# A nanobody against an Actinomycetes heavy-metal-associated domain

The target was a heavy-metal-associated domain-containing protein from Actinomycetes.

Target sequence: MTEKLVLKVQGMDCAGCEQRLTAAVQRLEGVRSAAADHATGVLEVELASGSDREAVTARVSEAGYTVTDQEARS

Starting nanobody, numbered sequentially along the chain: QVQLAESGGGLVQAGGSLRLSCAASGRTDSIFLMGWFRQAPGKERDFVAGILVSVGRTYYADSVKGRFTITRDNYKNTLYLQMDSLKPEDTAVYYCKGKLKDRDTGIYDDVWGQGTLVTVSS

Folding the sequences together gives this model.
Amino acid sequence: MTEKLVLKVQGMDCAGCEQRLTAAVQRLEGVRSAAADHATGVLEVELASGSDREAVTARVSEAGYTVTDQEARS
Amino acid sequence: QVQLAESGGGLVQAGGSLRLSCAASGRTDSIFLMGWFRQAPGKERDFVAGILVSVGRTYYADSVKGRFTITRDNYKNTLYLQMDSLKPEDTAVYYCKGKLKDRDTGIYDDVWGQGTLVTVSS
Repeated sequence: MTEKLVLKVQGMDCAGCEQRLTAAVQRLEGVRSAAADHATGVLEVELASGSDREAVTARVSEAGYTVTDQEARS
Repeated sequence: QVQLAESGGGLVQAGGSLRLSCAASGRTDSIFLMGWFRQAPGKERDFVAGILVSVGRTYYADSVKGRFTITRDNYKNTLYLQMDSLKPEDTAVYYCKGKLKDRDTGIYDDVWGQGTLVTVSS
């Protein structure tokens, strides 16, 4: 019913950055949850099946961060 | 409530090995990422290694890559740090961290252990 999207993100260097990025991603349709950690650069997004995974990476870029690696797991 | 308890610290000679453990208890299903940090005297707390709970992907600071290995026992909710080829520069208090995912509020809190001292002598 859901799938997890794991992104490696550059430019996230503080807890405030984590909160801004997760809030921006959480607003996307189909996102059930988002969690980020700036020490590792990890953003984990839980998506409803059939959701637009590219919208997530676009939102990350719009927020001013760079996606450097992507691994989807279901 | 999540609680973390580290063990395994001690004195070891340069070139030696040590394994740290971090036992997690309480509502551990809220943990999104676990990791090890270290703080040398007069320094800020630095990231050492992390593991993403959902998929087991690992992350390392450049200074420890190839020497340290982070693992997690899902059944025991215990995080490990295997430290090989230790250097005097690795001397620090090592802290276990859990990053919590609060589904109700969306606010994420860090939980820290008490710390365990690792001293590497030349």

All structures and binding outcomes here were computed predictions, not measurements.

## The nanobody's loops on the target's strands

The predicted binding outcome for F32Y/K101R/Y108H, compared with the starting design, was a large loss. In the binder's CDR1, Phe32 had rested on target Ala35, Ala36, Asp37, Val42 and Glu44. In CDR3, Lys101 had hydrogen-bonded to target Ser33, and Tyr108 to the backbone of target Ala34. The mutant could not be placed reliably, so no single mutation could be blamed.

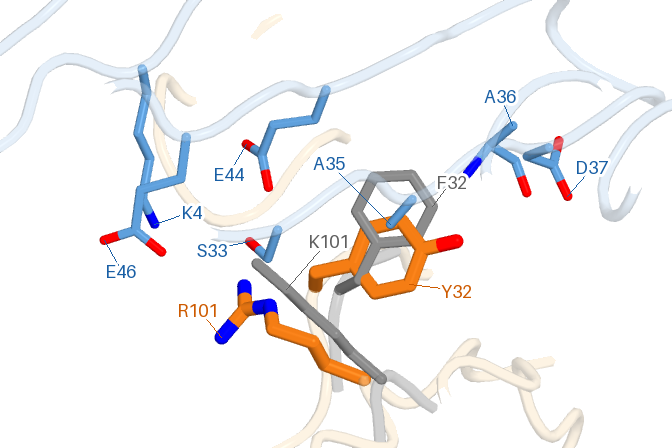
F32Y and K101R, with old side chains in gray, new ones in orange, and target residues including Ser33, Ala35 and Asp37 in blue. Only one of the repeated predictions is pictured each time, with dashes for its possible hydrogen bonds; the text follows the consensus of the predictions, so the two can differ.

V55W was predicted to bind more tightly than the starting design. Val55, in CDR2, had touched only target Arg73. Tryptophan spread across target Lys4, Leu5, Val6, Glu71, Ala72 and Arg73 and hydrogen-bonded to Glu44. Its broad ring probably covered strand surface that valine could not reach. This mutant became the running best.

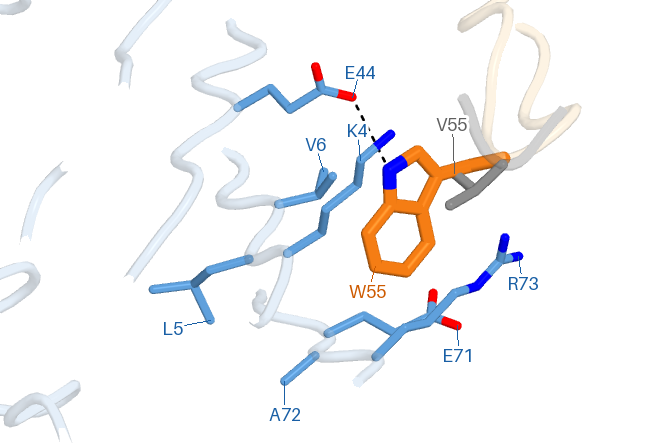
V55W with target Lys4, Val6, Glu44 and Glu71 to Arg73.

D109A left the modelled complex about as stable as before. Neither aspartate nor alanine at this CDR3 position kept a lasting contact with the target, which suggested that the charge contributed little. The running best kept Asp109.

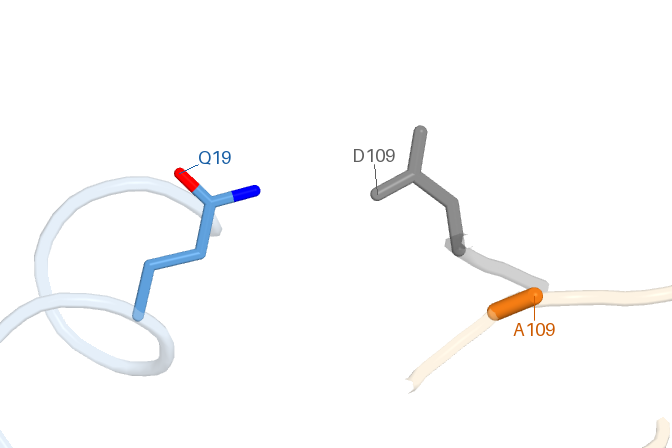
D109A with target Gln19.

With S54K/K101F, predicted affinity fell far below the running best. The backbone of binder Ser54 had hydrogen-bonded to target Arg73, and Lys101 now lay against target Ala35. The mutant had no trustworthy pose. A lysine at 54 might have been repelled by target Lys4 and Arg73, but its effect could not be separated from the phenylalanine's.

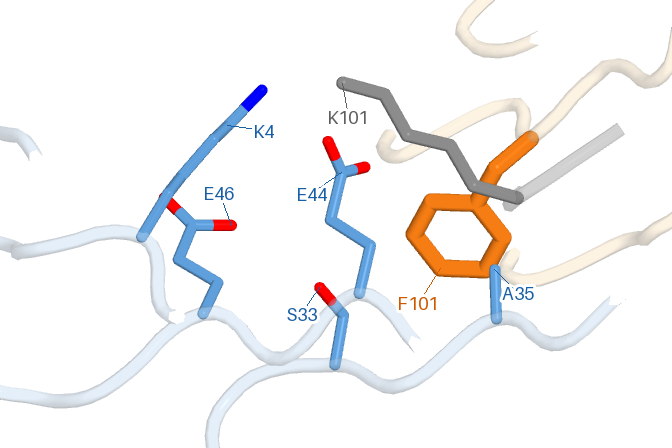
K101F with target Lys4, Ser33 and Ala35.

## CDR2 around the target's Val42

For L52I, the computed outcome against the running best was a large loss. Binder Leu52 had sat on target Val6 and Val42, and with isoleucine the binding position became uncertain. Both side chains are hydrophobic and equal in size, so shape was the likelier cause: isoleucine branches next to the backbone, where there may have been little room.

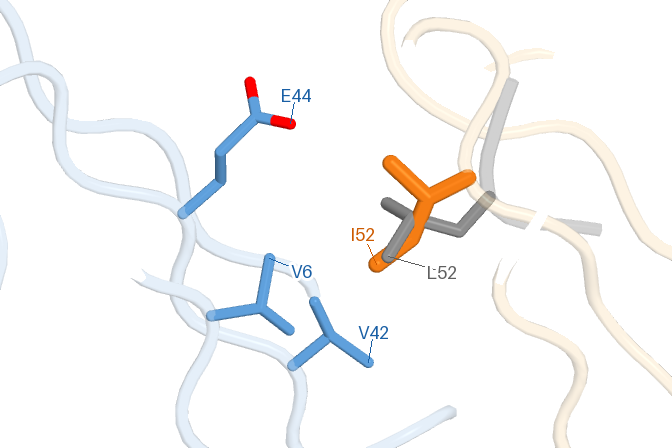
L52I with target Val6, Val42 and Glu44.

Y59L was expected to bind far more loosely than the running best. The ring of binder Tyr59 had lain across target Thr40 and Val42, whereas the leucine mutant found no convincing fit. Hydrophobicity alone did not seem enough here.

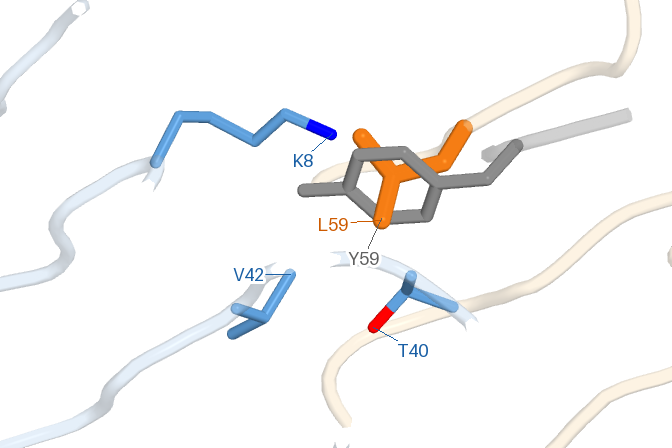
Y59L with target Lys8, Thr40 and Val42.

S54H/Y59S strongly destabilized the predicted complex. It put a ring at binder position 54, whose backbone had bonded to target Arg73, and removed the ring that covered target Thr40 and Val42. No dependable pose emerged to show which mattered more.

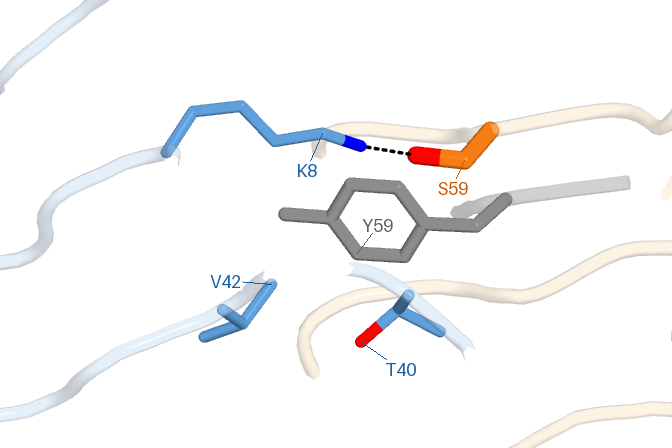
Y59S with target Lys8, Thr40 and Val42.

## The salt bridges and the binder's Tyr59

Predicted affinity for F32K/W55D/K99I was greatly diminished relative to the running best. The mutant replaced the binder's Phe32 and Trp55, both lying against the target's strands, with charged residues. It also removed CDR3's Lys99, which had formed salt bridges with target Glu18 and Asp37. Any of these could have explained why it could not be positioned with confidence.

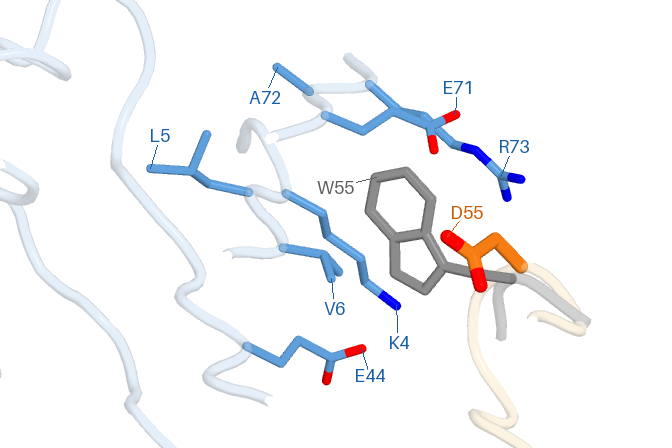
W55D, laid onto the earlier design's pose, with target Lys4, Val6, Glu44 and Arg73.

The modelled outcome for Y59F/K99R was a loss against the running best. Phe59 still covered target Thr40 and Val42 and also reached Lys8. Arg99 kept the salt bridges to target Glu18 and Asp37, trading close packing for a hydrogen bond to the Ala36 backbone. Meanwhile, binder Phe32 slipped off target Ala36 and Glu44. Even these conservative mutations apparently disturbed a neighbor's fit.

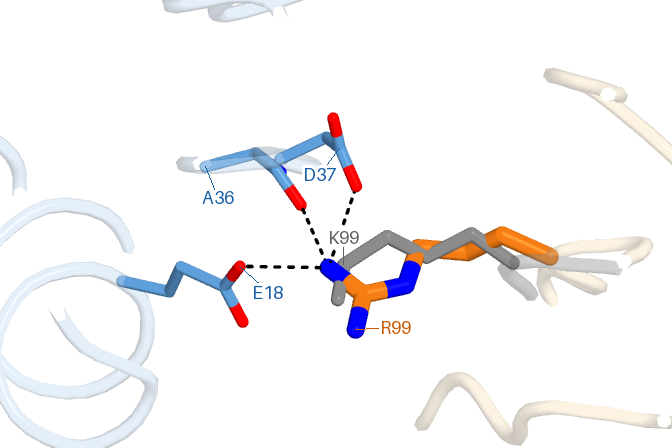
K99R with target Glu18, Ala36 and Asp37.

S54R/Y59F/D109F was predicted to be a much looser binder than the running best. Arg54 lost the backbone bond to target Arg73 and brought a positive charge close to target Lys4. Phe59 touched target Lys8 and Val42 but left Thr40, and Phe109 made no lasting contact. Elsewhere, binder Phe47 left target Ala39, Trp55 lost its bond to target Glu44, and binder Asp110 approached target Asp37. Like-charge repulsion plausibly contributed.

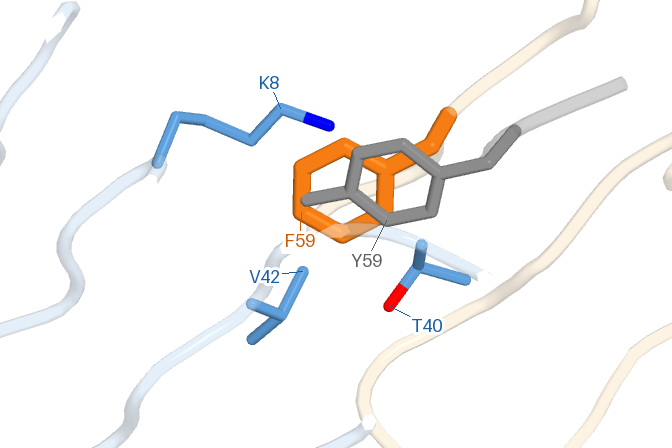
Y59F with target Lys8, Thr40 and Val42.

Y59W greatly destabilized the computed complex. Tryptophan touched target Lys8 and Val42 but lost tyrosine's contact with Thr40. Binder Phe47, Leu52 and Ser54 lost contacts with target Ala39, Val42 and Arg73, respectively, and binder Asp110 again neared target Asp37. The larger ring seemed to have pushed the surrounding interface out of place.

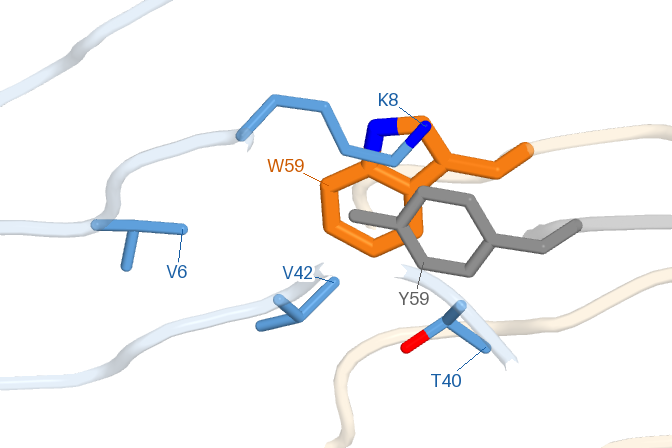
Y59W with target Val6, Lys8, Thr40 and Val42.

With R57H/K99L, expected affinity dropped well below the running best. Arg57, in CDR2, had formed salt bridges with target Asp69 and Glu71, while histidine managed only a hydrogen bond to Glu71. Leu99 touched target Asp37 but could not replace lysine's salt bridges to Glu18 and Asp37. Both acidic patches lost a positive partner, a likely cause, although neither mutation was tested alone.

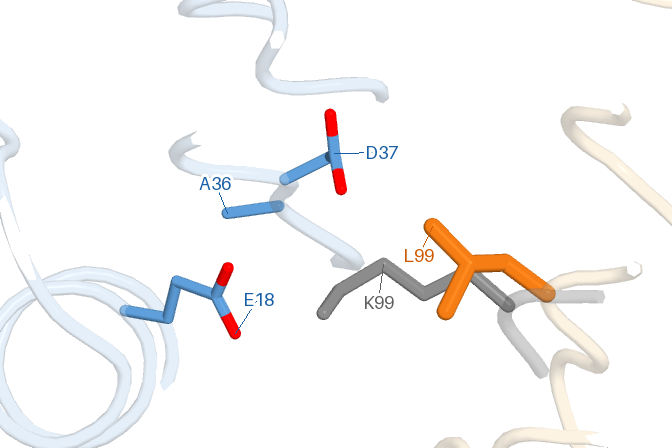
K99L with target Glu18, Ala36 and Asp37.

## CDR3 by the target's helix, and CDR2 on its strands

The predicted outcome for K101H/Y108L, relative to the running best, was a gain. His101 kept lysine's contact with target Ala35 and added a hydrogen bond to the Ala34 backbone. Tyr108 had by then only grazed target Gln19, whereas leucine settled against Ala35 and the helix residues Glu18 and Gln19, its backbone hydrogen-bonding to Gln19. Binder Arg103 also gained a bond to target Ser33, although Ser54 lost its bond to target Arg73. Together, the mutations appeared to seat CDR3 more closely, and both joined Trp55 in the running best.

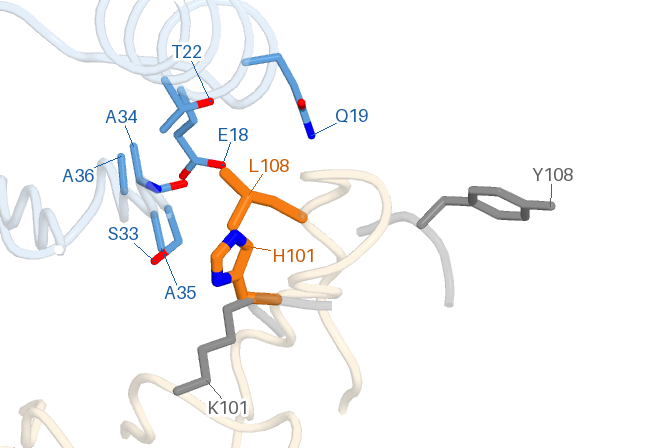
Y108L and K101H, with the old binder laid onto the new pose, beside target Glu18, Gln19, Ala34 and Ala35.

Y59E/L108T was modelled as binding more loosely than the running best. Glu59 formed a salt bridge with target Lys8 and still touched Thr40, but it left Val42, as did binder Leu33. Thr108 kept none of leucine's contacts with target Glu18, Gln19 and Ala35. The new charge pair apparently did not make up for the lost packing.

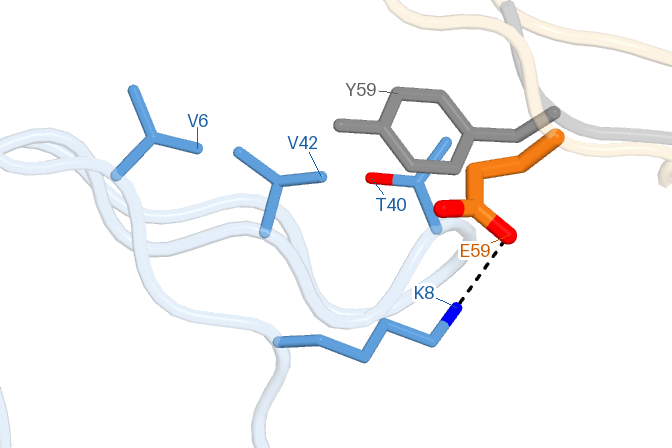
Y59E with target Val6, Lys8, Thr40 and Val42.

Y59S, this time alone, destabilized the predicted complex. Serine still touched target Thr40 but no longer reached Val42, and binder Arg57 lost its salt bridge to target Glu71. This suggested that the tyrosine both covered Val42 and helped hold CDR2 in position.

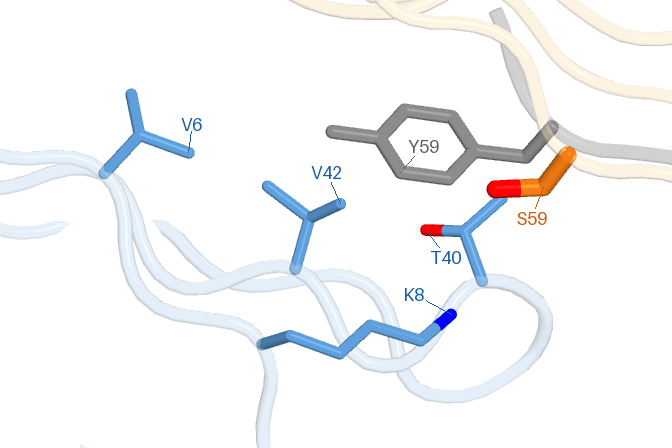
Y59S with target Val6, Lys8, Thr40 and Val42.

With L33I/L52Q/D109T, predicted affinity improved over the running best. Ile33, in CDR1, kept leucine's contacts with target Asp37, Thr40 and Val42, and Thr109, like aspartate, stayed clear of the target. Gln52 gave up packing on target Val6 and Val42 and hydrogen-bonded to Glu44, while Trp55 lost its own bond to that residue. Binder Ser54 gained a hydrogen bond to target Lys4, and Tyr59 reached target Lys8. Unlike isoleucine, glutamine does not branch beside the backbone, which may have let it fit at 52. The credit could not be divided, and all three mutations were carried forward.

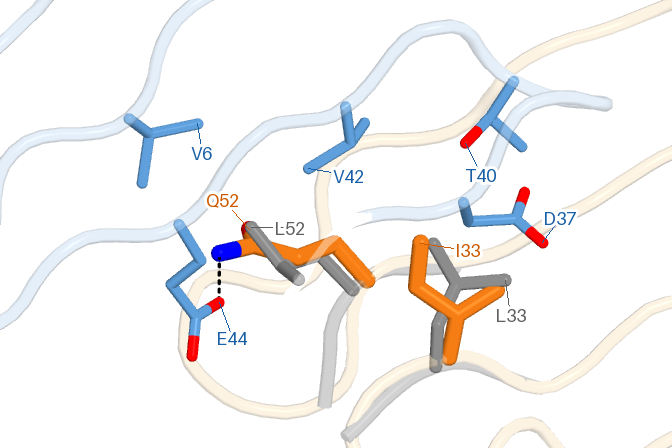
L33I and L52Q with target Val6, Asp37, Thr40, Val42 and Glu44.

For H101Y/L108Y, the computed outcome against the running best was a large loss. Tyr101 touched target Ser33 in place of histidine's contacts with Ala34 and Ala35, and binder Arg103 lost its bond to Ser33. Tyr108 lay on target Ala34 and Ala35 and hydrogen-bonded to their backbone, but gave up leucine's hold on Glu18 and Gln19. The paired bulky rings probably drew CDR3 away from the helix.

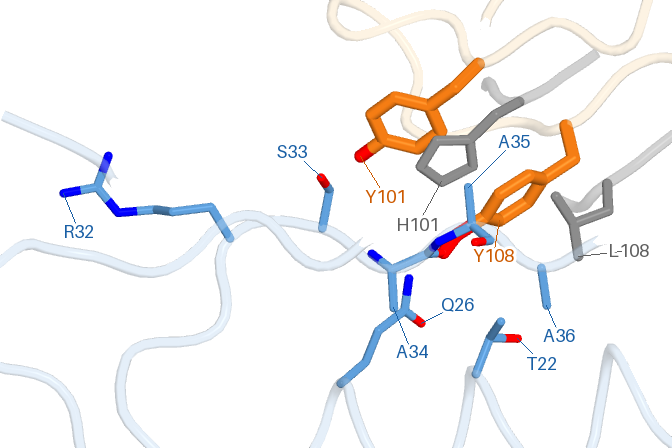
L108Y and H101Y with target Thr22, Ser33, Ala34 and Ala35.

## The whole interface

The best design overall carried L33I/L52Q/V55W/K101H/Y108L/D109T. It had a confidently modelled interface and was predicted to bind far better than the starting nanobody.

Final sequence: QVQLAESGGGLVQAGGSLRLSCAASGRTDSIFIMGWFRQAPGKERDFVAGIQVSWGRTYYADSVKGRFTITRDNYKNTLYLQMDSLKPEDTAVYYCKGKLHDRDTGILTDVWGQGTLVTVSS

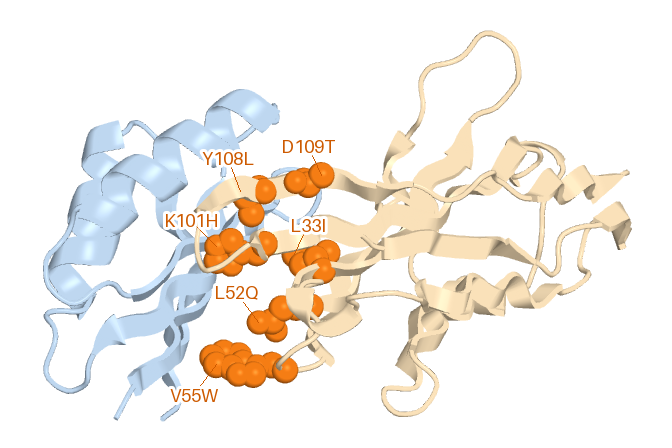
The final complex, with the target in pale blue, the binder in pale orange, and side chains that differ from the start as orange spheres.

## What this target wants from a binder

The predictions favored aromatic cover over the target's strands, matched in size to each site. Tryptophan at binder position 55, spanning target Lys4, Val6 and Glu71 to Arg73, gave the only gain traceable to a single mutation. Position 59 did best with tyrosine over target Thr40 and Val42, since every mutant that replaced it fared worse. The binder's Phe32 and Ile33, with framework Phe37 and Phe47, completed the packing along target Ala35 to Val42.

The favored designs also kept positive side chains opposite the target's acidic patches: Arg57 at Asp69 and Glu71, Lys97 at Asp37, and Lys99 at Glu18 and Asp37. Binder Gln52 and Ser54 supplied hydrogen bonds to target Glu44. In CDR3, the predictions preferred His101 and Leu108 as a pair, linking target Ala34 and Ala35 to the helix at Glu18 and Gln19. Position 109 made no steady contact in any form tried.

The clearest things to avoid, judging by single mutants, were isoleucine at 52 and leucine, serine or tryptophan at 59. On the weaker evidence of combined mutations, the predictions also disfavored large or positive residues at 54 near target Lys4, loss of the charges at 57 and 99, and tyrosines at both 101 and 108.